Swapping side chains on a nanobody against a bacterial four-helix bundle

The nanobody covers a helical face of a bacterial four-helix bundle protein, a surface that runs from a cluster of acidic side chains to a hydrophobic stretch. Nothing here has been tested in an assay: the structures and all effects on binding are a model's predictions.

The target: MCTLAEPSTLQKKAEIFLEKDVYPLLKNFPQSEKFSLSQEIKQSCFKLIRASVMANNLKVVKKRVEWLEEADAEKTLLLVLFGVARTQKYITQKKLL

The starting nanobody: QVQLQESGGGLEQPGGSLRLSCATSGVTGPIKVMGWYRQAPGKQRELVATFLMGNPITYADFVEGRFTISRDNAKNTVYLQMNGLRPEDTAVYYCHALIYNSATGRYIKYWGQGTQVTVSS

Here is the predicted structure of the unmutated complex.
């Protein structure tokens, strides 16, 4: 079962992941994926960061939980997207998150 | 609300076949991800097969061509056809989905309750 981290920790991890892992990996993707798999990976990363920012900044507990659930959903989507990338042989890393 | 309901599990012999079904209800938006996970006793839940909209189907390596995921849109049902069953396939099989929720505008993760598959000689 996926464990939700503290919002400020989740935000920092997501930002570092995008900068240090995702962008370098995407350099190896073919141009044919620029507006498909590569774009979906970037968009999911952006949504993960946004959800963590919202969870970090909101005061109402119920609303923070909703944003953390969205962050968990985007993390799940990213794992699936990397699975596709691995199947296509664009990457070899087994675990990125 | 959204519900996923699995069926089709049971006891089978090695080399046998089972067909798992996952009925979906209450869906108000596109299903982005639909698939199957499994969990054997004392092991972590692991991906079996996943259907990602707009992309090829992904199977775990251990599937080795024995399982096939398919979808019947008319019945809102996703299937896992399991052939060539082995004792190591013994596990609880969970339906899994990532679905757009029109009320919140966000993707939400859903799990079914699981269906037991047991393969024994």
């Amino acid at each position: 079962m996926c464990t939700l981290a503290e919002p400020s920790t989740l935000q920092k991890k997501a930002e570092i992941f995008l900068e240090k892992d995702v962008y370098p990996l995407l350099k190896n993707f073919p141009q044919s994926e620029k507006f498909s798999l590569s774009q979906e990976i970037k968009q999911s990363c952006f949504k993960l960061i946004r959800a963590s920012v919202m969870a970090n900044n909101l005061k109402v507990v119920k609303k923070r939980v909703e944003w953390l659930e969205e962050a968990d959903a985007e993390k799940t989507l990213l794992l699936v997207l990397f699975g596709v990338a691995r199947t296509q042989k664009y990457i070899t890393q087994k675990k990125l998150l | 609300q959204v519900q996923l309901q699995e069926s089709g599990g049971g006891l089978e012999q090695p080399g046998g076949s089972l067909r798992l079904s996952c009925a979906t209800s209450g869906v108000t938006g596109p299903i982005k991800v639909m698939g199957w996970y499994r969990q054997a006793p004392g092991k972590q839940r692991e991906l079996v097969a996943t259907f990602l909209m707009g992309n090829p189907i992904t199977y775990a390596d251990f599937v080795e061509g024995r399982f096939t995921i398919s979808r019947d849109n008319a019945k809102n049902t996703v299937y896992l056809q399991m052939n060539g069953l082995r004792p190591e396939d013994t596990a609880v099989y969970y339906c899994h989905a990532l679905i757009y929720n029109s009320a919140t505008g966000r993707y939400i993760k859903y799990w079914g309750q699981g269906t037991q598959v047991t393969v024994s000689s």

Residues are numbered sequentially along each chain, not by an antibody scheme. Every swap is in the nanobody, and each mutant is built from, and compared with, the best design so far.

1. What happens when Leu98Pro and Tyr107Val are made together in CDR3? Leu98 rests on the target's Ala73 and Leu77, while Tyr107 only grazes its Ala73 and Glu74. The pair is predicted to impair binding, and the mutant cannot be placed reliably on the target. Proline may distort the backbone, though neither swap is tested alone.

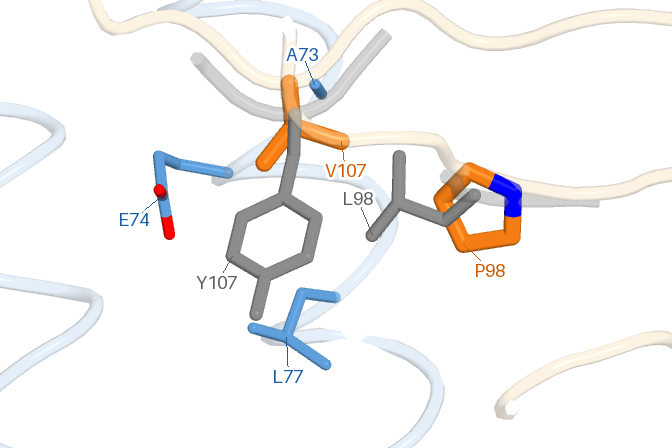
Leu98Pro and Tyr107Val, overlaid on the earlier pose near target Ala73, Glu74 and Leu77, with old side chains gray, new ones orange and target residues blue. Here and below, any dashes link polar atoms that lie close in one sampled model; a bond that most other predictions lack is treated as absent in the text.

2. How does the nanobody take Lys32Ser, Leu52Phe and Lys109Tyr, one in each CDR? Lys32 pairs with target Glu40 and lies against Leu77; Leu52 touches target Val80 and Leu81; Lys109 pairs with target Asp72 and hydrogen-bonds to Thr76. Binding is predicted to be impaired, with no dependable pose. Removing both positive charges may contribute, as may the bulkier ring at 52.

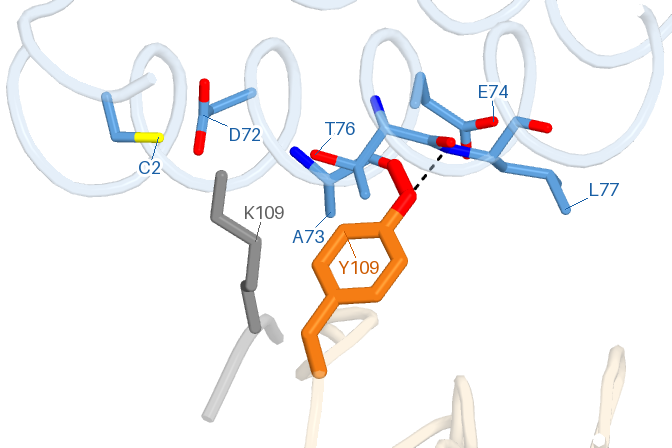
Lys109Tyr beside target Asp72, Ala73 and Thr76.

3. What about Val33Thr with Arg106Val? In CDR1, Val33 touches target Val80; in CDR3, Arg106 lies along target Trp67 and forms a salt bridge with Glu70. This mutant is predicted to impair binding, and its position is uncertain. A hydroxyl beside a hydrophobic partner and a missing charge are both plausible costs.

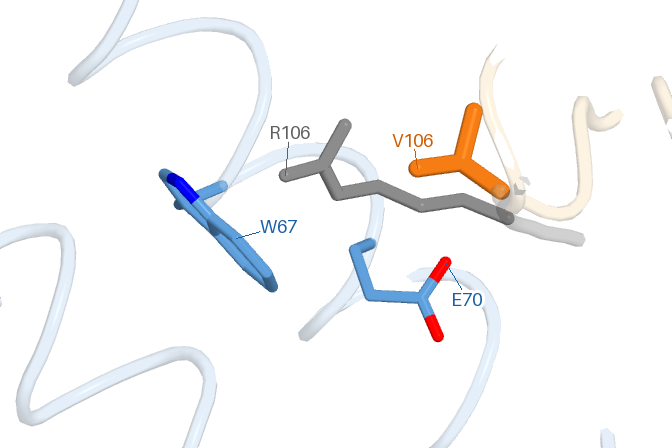
Arg106Val with target Trp67 and Glu70.

4. Does Pro56Thr, in CDR2, make a difference? Pro56 only brushes target Gln88. The swap is predicted to impair binding, leaving no trustworthy pose. So faint a contact does not explain the result.

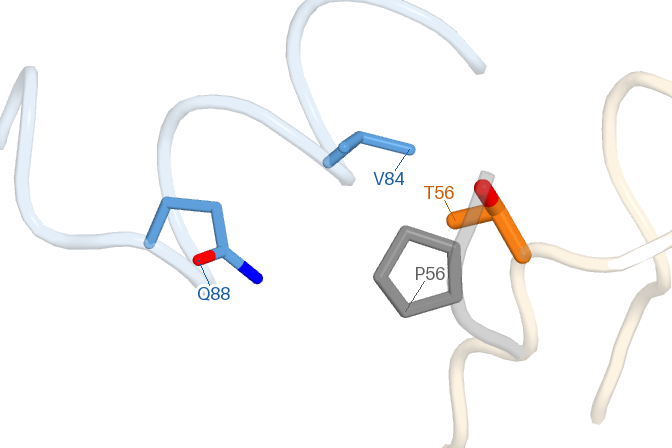
Pro56Thr, overlaid on the earlier pose near target Val84 and Gln88.

5. What does Leu52Phe do by itself? Leu52 sits in CDR2 against target Val80 and Leu81. Alone, the swap is predicted to impair binding, and no convincing complex emerges. Both residues are hydrophobic, so the likely issue is shape: a broad, rigid ring may not fit where leucine does.

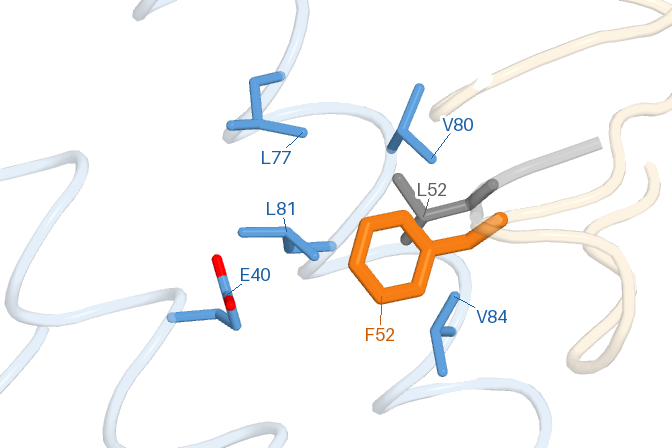
Leu52Phe among target Leu77, Val80, Leu81 and Val84.

6. How do Leu52Lys, Leu98Ile and Arg106Tyr fare together? On the target, Leu52 meets Val80 and Leu81, Leu98 meets Ala73 and Leu77, and Arg106 meets Trp67 and Glu70. The prediction is impaired binding, without a reliable pose. The mutant puts a charge on a hydrophobic patch and takes one from an acidic patch; either could be responsible.

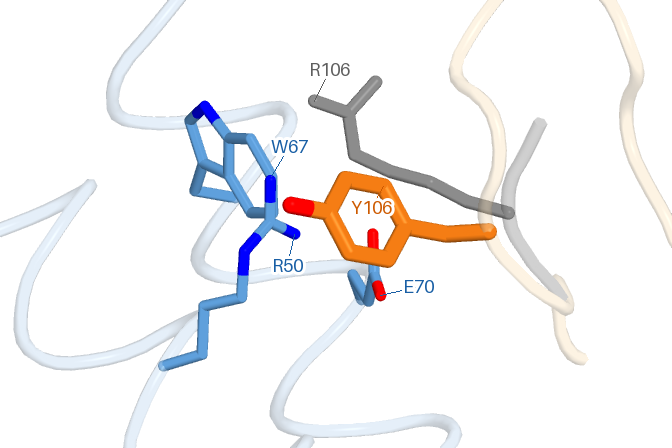
Arg106Tyr, overlaid on the earlier pose near target Arg50, Trp67 and Glu70.

7. And Leu52Arg with Arg106Lys? Leu52 covers target Val80 and Leu81, and Arg106 pairs with target Glu70 beside Trp67. These swaps are predicted to impair binding, and placement is again unsure. Since lysine keeps the charge at 106, suspicion falls on burying arginine at 52, although the pair cannot settle this.

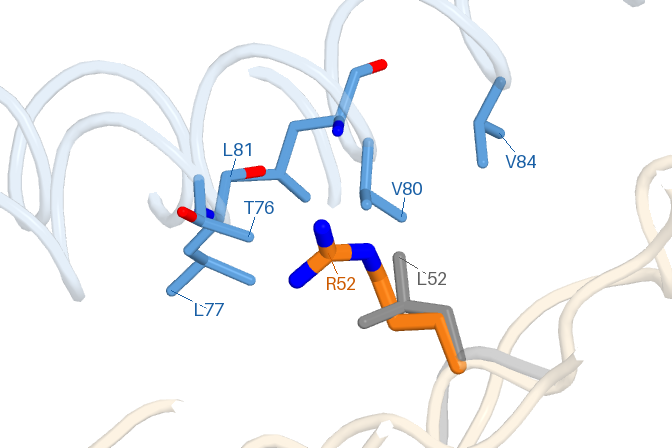
Leu52Arg, overlaid on the earlier pose near target Val80 and Leu81.

8. What comes of Tyr107Arg alone? Tyr107 has only glancing contact with target Ala73 and Glu74. Binding is predicted to stay about the same, so the starting design remains the best design so far. Arg107 forms a salt bridge with target Glu74 and touches Leu77, but also nears the target's positive Lys47. Attraction and repulsion may roughly cancel.

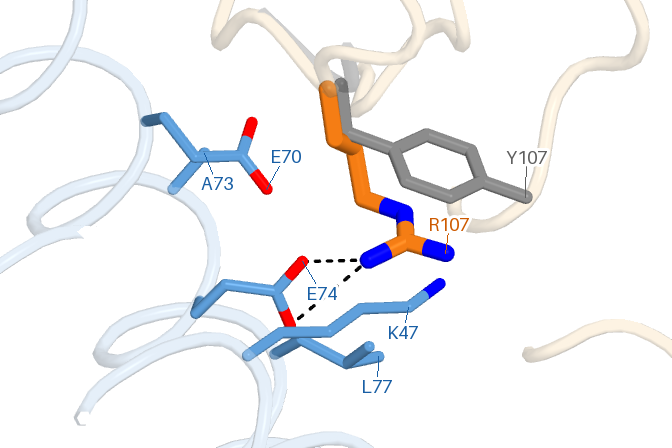
Tyr107Arg with target Lys47, Glu74 and Leu77.

9. How does CDR2 respond to Asn55Ile? Asn55 leans on target Val84. The swap is predicted to impair binding and yields no credible pose. A hydrophobic neighbor ought to suit isoleucine, so the contact offers no explanation; asparagine may instead support a turn that a branched side chain resists.

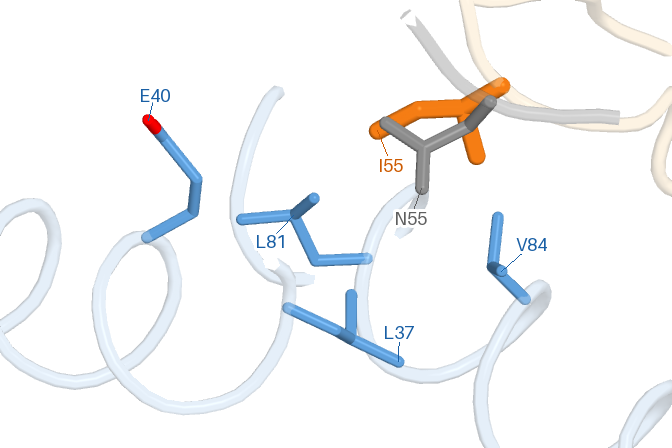
Asn55Ile near target Leu81 and Val84.

10. What follows from combining Pro56Ile, Tyr107Arg and Lys109Asn? Pro56 skims target Gln88, Tyr107 skims target Ala73 and Glu74, and Lys109 pairs with target Asp72 and bonds to Thr76. The combination is predicted to improve binding greatly, and all three swaps are carried forward. Ile56 reaches target Val84, and Arg107 pairs with target Glu74, still near Lys47. Asn109 hydrogen-bonds to target Thr76 and to both the side chain and backbone of Asp72, while nestling against Ala73. A short amide may fit this helix more snugly than lysine, but no single swap can claim the gain.

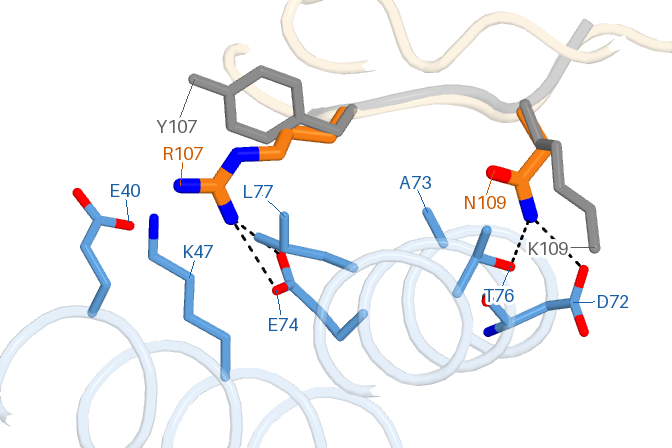
Lys109Asn and Tyr107Arg with target Lys47, Asp72, Glu74 and Thr76.

11. What is the effect of Lys32Ile plus Arg107Trp? Lys32 pairs with target Glu40 and touches Leu77, while Arg107 pairs with target Glu74 near Lys47. Together they are predicted to impair binding severely. Ile32 makes no lasting contact, Trp107 merely grazes target Glu69 and Ala73, and other CDR3 contacts loosen. The lost salt bridges probably outweigh the new hydrogen bonds from nanobody Thr58 to target Gly83 and Thr87.

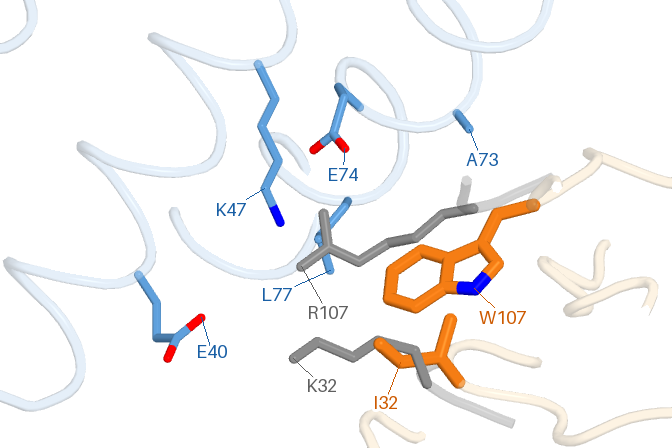
Arg107Trp and Lys32Ile with target Glu40, Lys47 and Glu74.

12. Where do Leu52Gly and Thr58Asp lead? These CDR2 residues now rest on target Val80 and Gly83, respectively. Binding is predicted to be heavily impaired, and the mutant finds no secure pose. Glycine probably leaves a gap, and aspartate may be costly to bury against the helix.

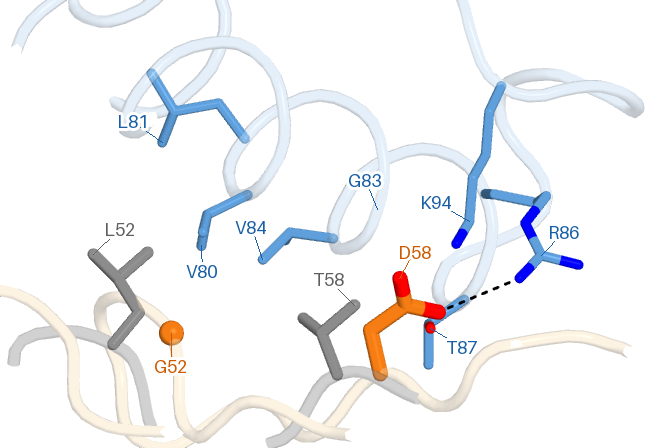
Thr58Asp and Leu52Gly near target Val80, Gly83 and Val84.

13. What if Thr58Ala accompanies Arg106Trp? Thr58 touches target Gly83, and Arg106 lies on target Trp67 while pairing with Glu66 and Glu70. The mutant is predicted to impair binding sharply. Ala58 touches target Gly83 and Val84, and Trp106 still covers target Trp67 and Glu70. However, the salt bridges from 106 disappear, as does the one between nanobody Lys32 and target Glu40, which suggests that packing cannot replace charge here.

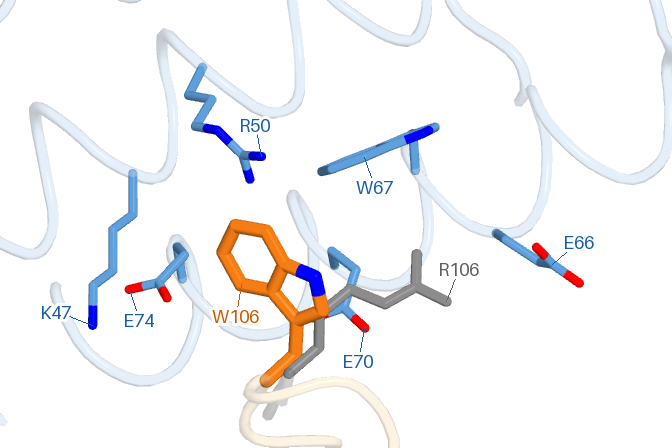
Arg106Trp with target Glu66, Trp67 and Glu70.

14. Does Ile57Thr matter? Ile57, in CDR2, has no persistent contact with the target. Binding is predicted to be essentially unchanged, and the swap is not kept. Thr57 also stays clear of the target, which likely explains the tolerance.

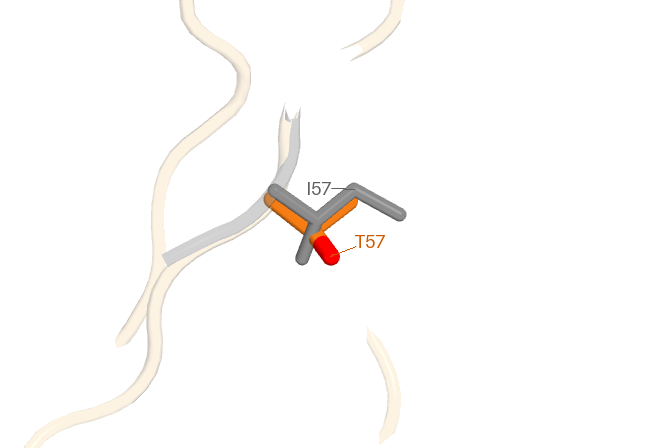
Ile57Thr, with no target residue close enough to draw.

15. How do the neighboring swaps Arg107Lys and Ile108Arg play out? Arg107 pairs with target Glu74 near Lys47, and Ile108 just brushes target Ala73. They are predicted to improve binding, and both join the best design so far. Lys107 keeps the salt bridge, stays near target Lys47 and adds contact with Leu77. Arg108 forms a new salt bridge with target Glu69. Engaging another acidic residue probably helps, though the swaps are not separated.

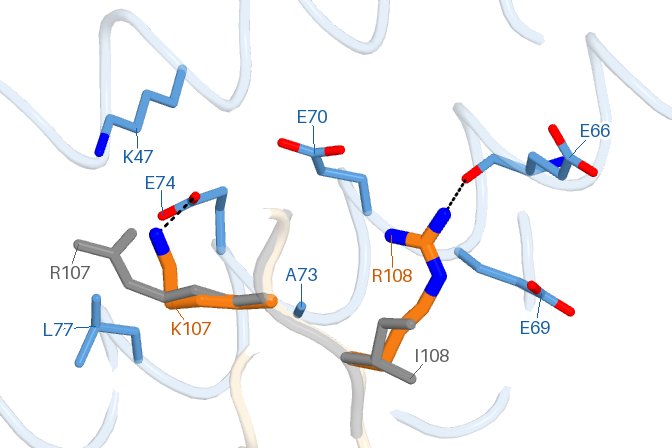
Arg107Lys and Ile108Arg with target Lys47, Glu69, Glu74 and Leu77.

16. What does Asn109Thr change? Asn109 hydrogen-bonds to target Asp72 and Thr76 and sits against Ala73. This one swap is predicted to impair binding greatly. Thr109 retains only the bond to target Thr76. Its shorter, branched side chain apparently cannot reach target Asp72, so being polar is not enough.

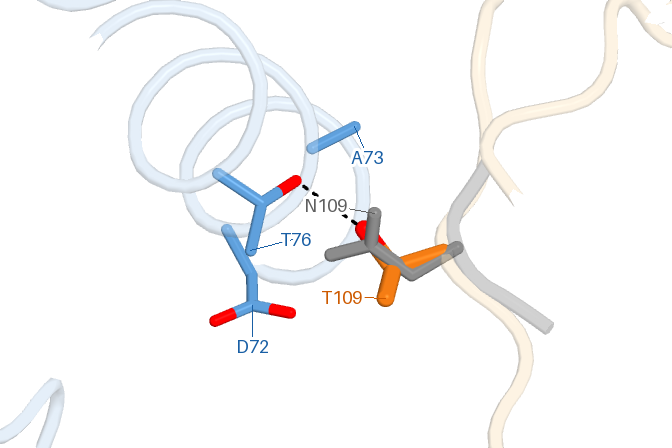
Asn109Thr with target Asp72, Ala73 and Thr76.

17. How does Leu98Ile fare on its own? Leu98 lies on target Ala73 and Leu77. The swap is predicted to improve binding and is kept. Ile98 now meets target Thr76 and Leu77, nanobody His96 gains contact with target Thr76, and nanobody Leu52 touches target Leu81. Nanobody Arg106 loses its salt bridge to target Glu70, and Asn109 packs less against Thr76. Moving the branch point may seat the nanobody better overall. This swap also appears in mutant 6, a reminder that a group's outcome need not describe each member.

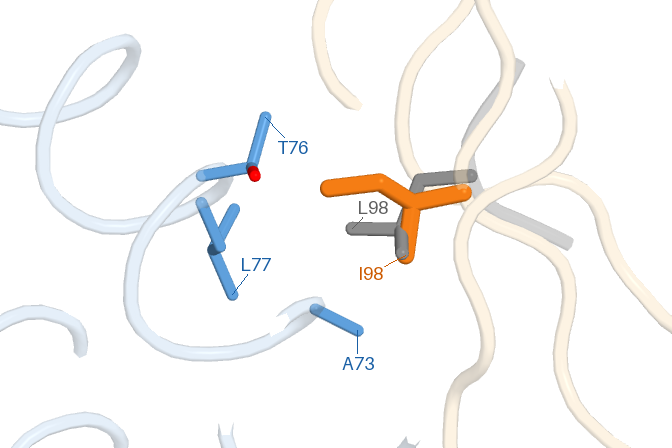
Leu98Ile with target Ala73, Thr76 and Leu77.

The best design overall carries Pro56Ile, Leu98Ile, Tyr107Lys, Ile108Arg and Lys109Asn. It has a confidently modelled interface and is predicted to bind far better than the starting nanobody.

Its sequence: QVQLQESGGGLEQPGGSLRLSCATSGVTGPIKVMGWYRQAPGKQRELVATFLMGNIITYADFVEGRFTISRDNAKNTVYLQMNGLRPEDTAVYYCHAIIYNSATGRKRNYWGQGTQVTVSS

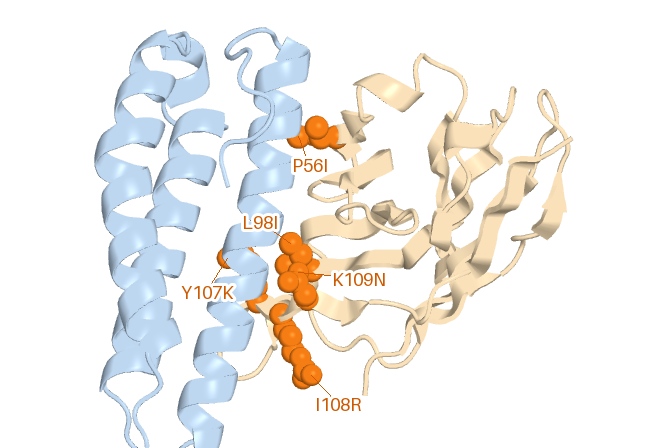
The whole final complex, with the target pale blue, the nanobody pale orange and side chains that differ from the start as orange spheres.

What does this target want from a binder? On its hydrophobic stretch, the predictions favor moderately sized aliphatic side chains: nanobody Ile98 against target Thr76 and Leu77, and nanobody Val33 and Leu52 over target Val80 and Leu81. Nanobody Leu47 and Thr50 also cover target Val80.

Around the acidic residues, they favor long, positive side chains, with nanobody Lys32, Lys107 and Arg108 facing target Glu40, Glu74 and Glu69, respectively, and nanobody Arg106 lying on target Trp67 and Glu70. Much of that evidence comes from combined swaps. At nanobody position 109 they favor asparagine, whose amide reaches both Asp72 and Thr76 of the target.

The predictions argue against phenylalanine at nanobody position 52, isoleucine at 55, and threonine at 56 or 109. Less directly, they discourage a charge or a glycine at 52 and the removal of positive charge at 32 or 106.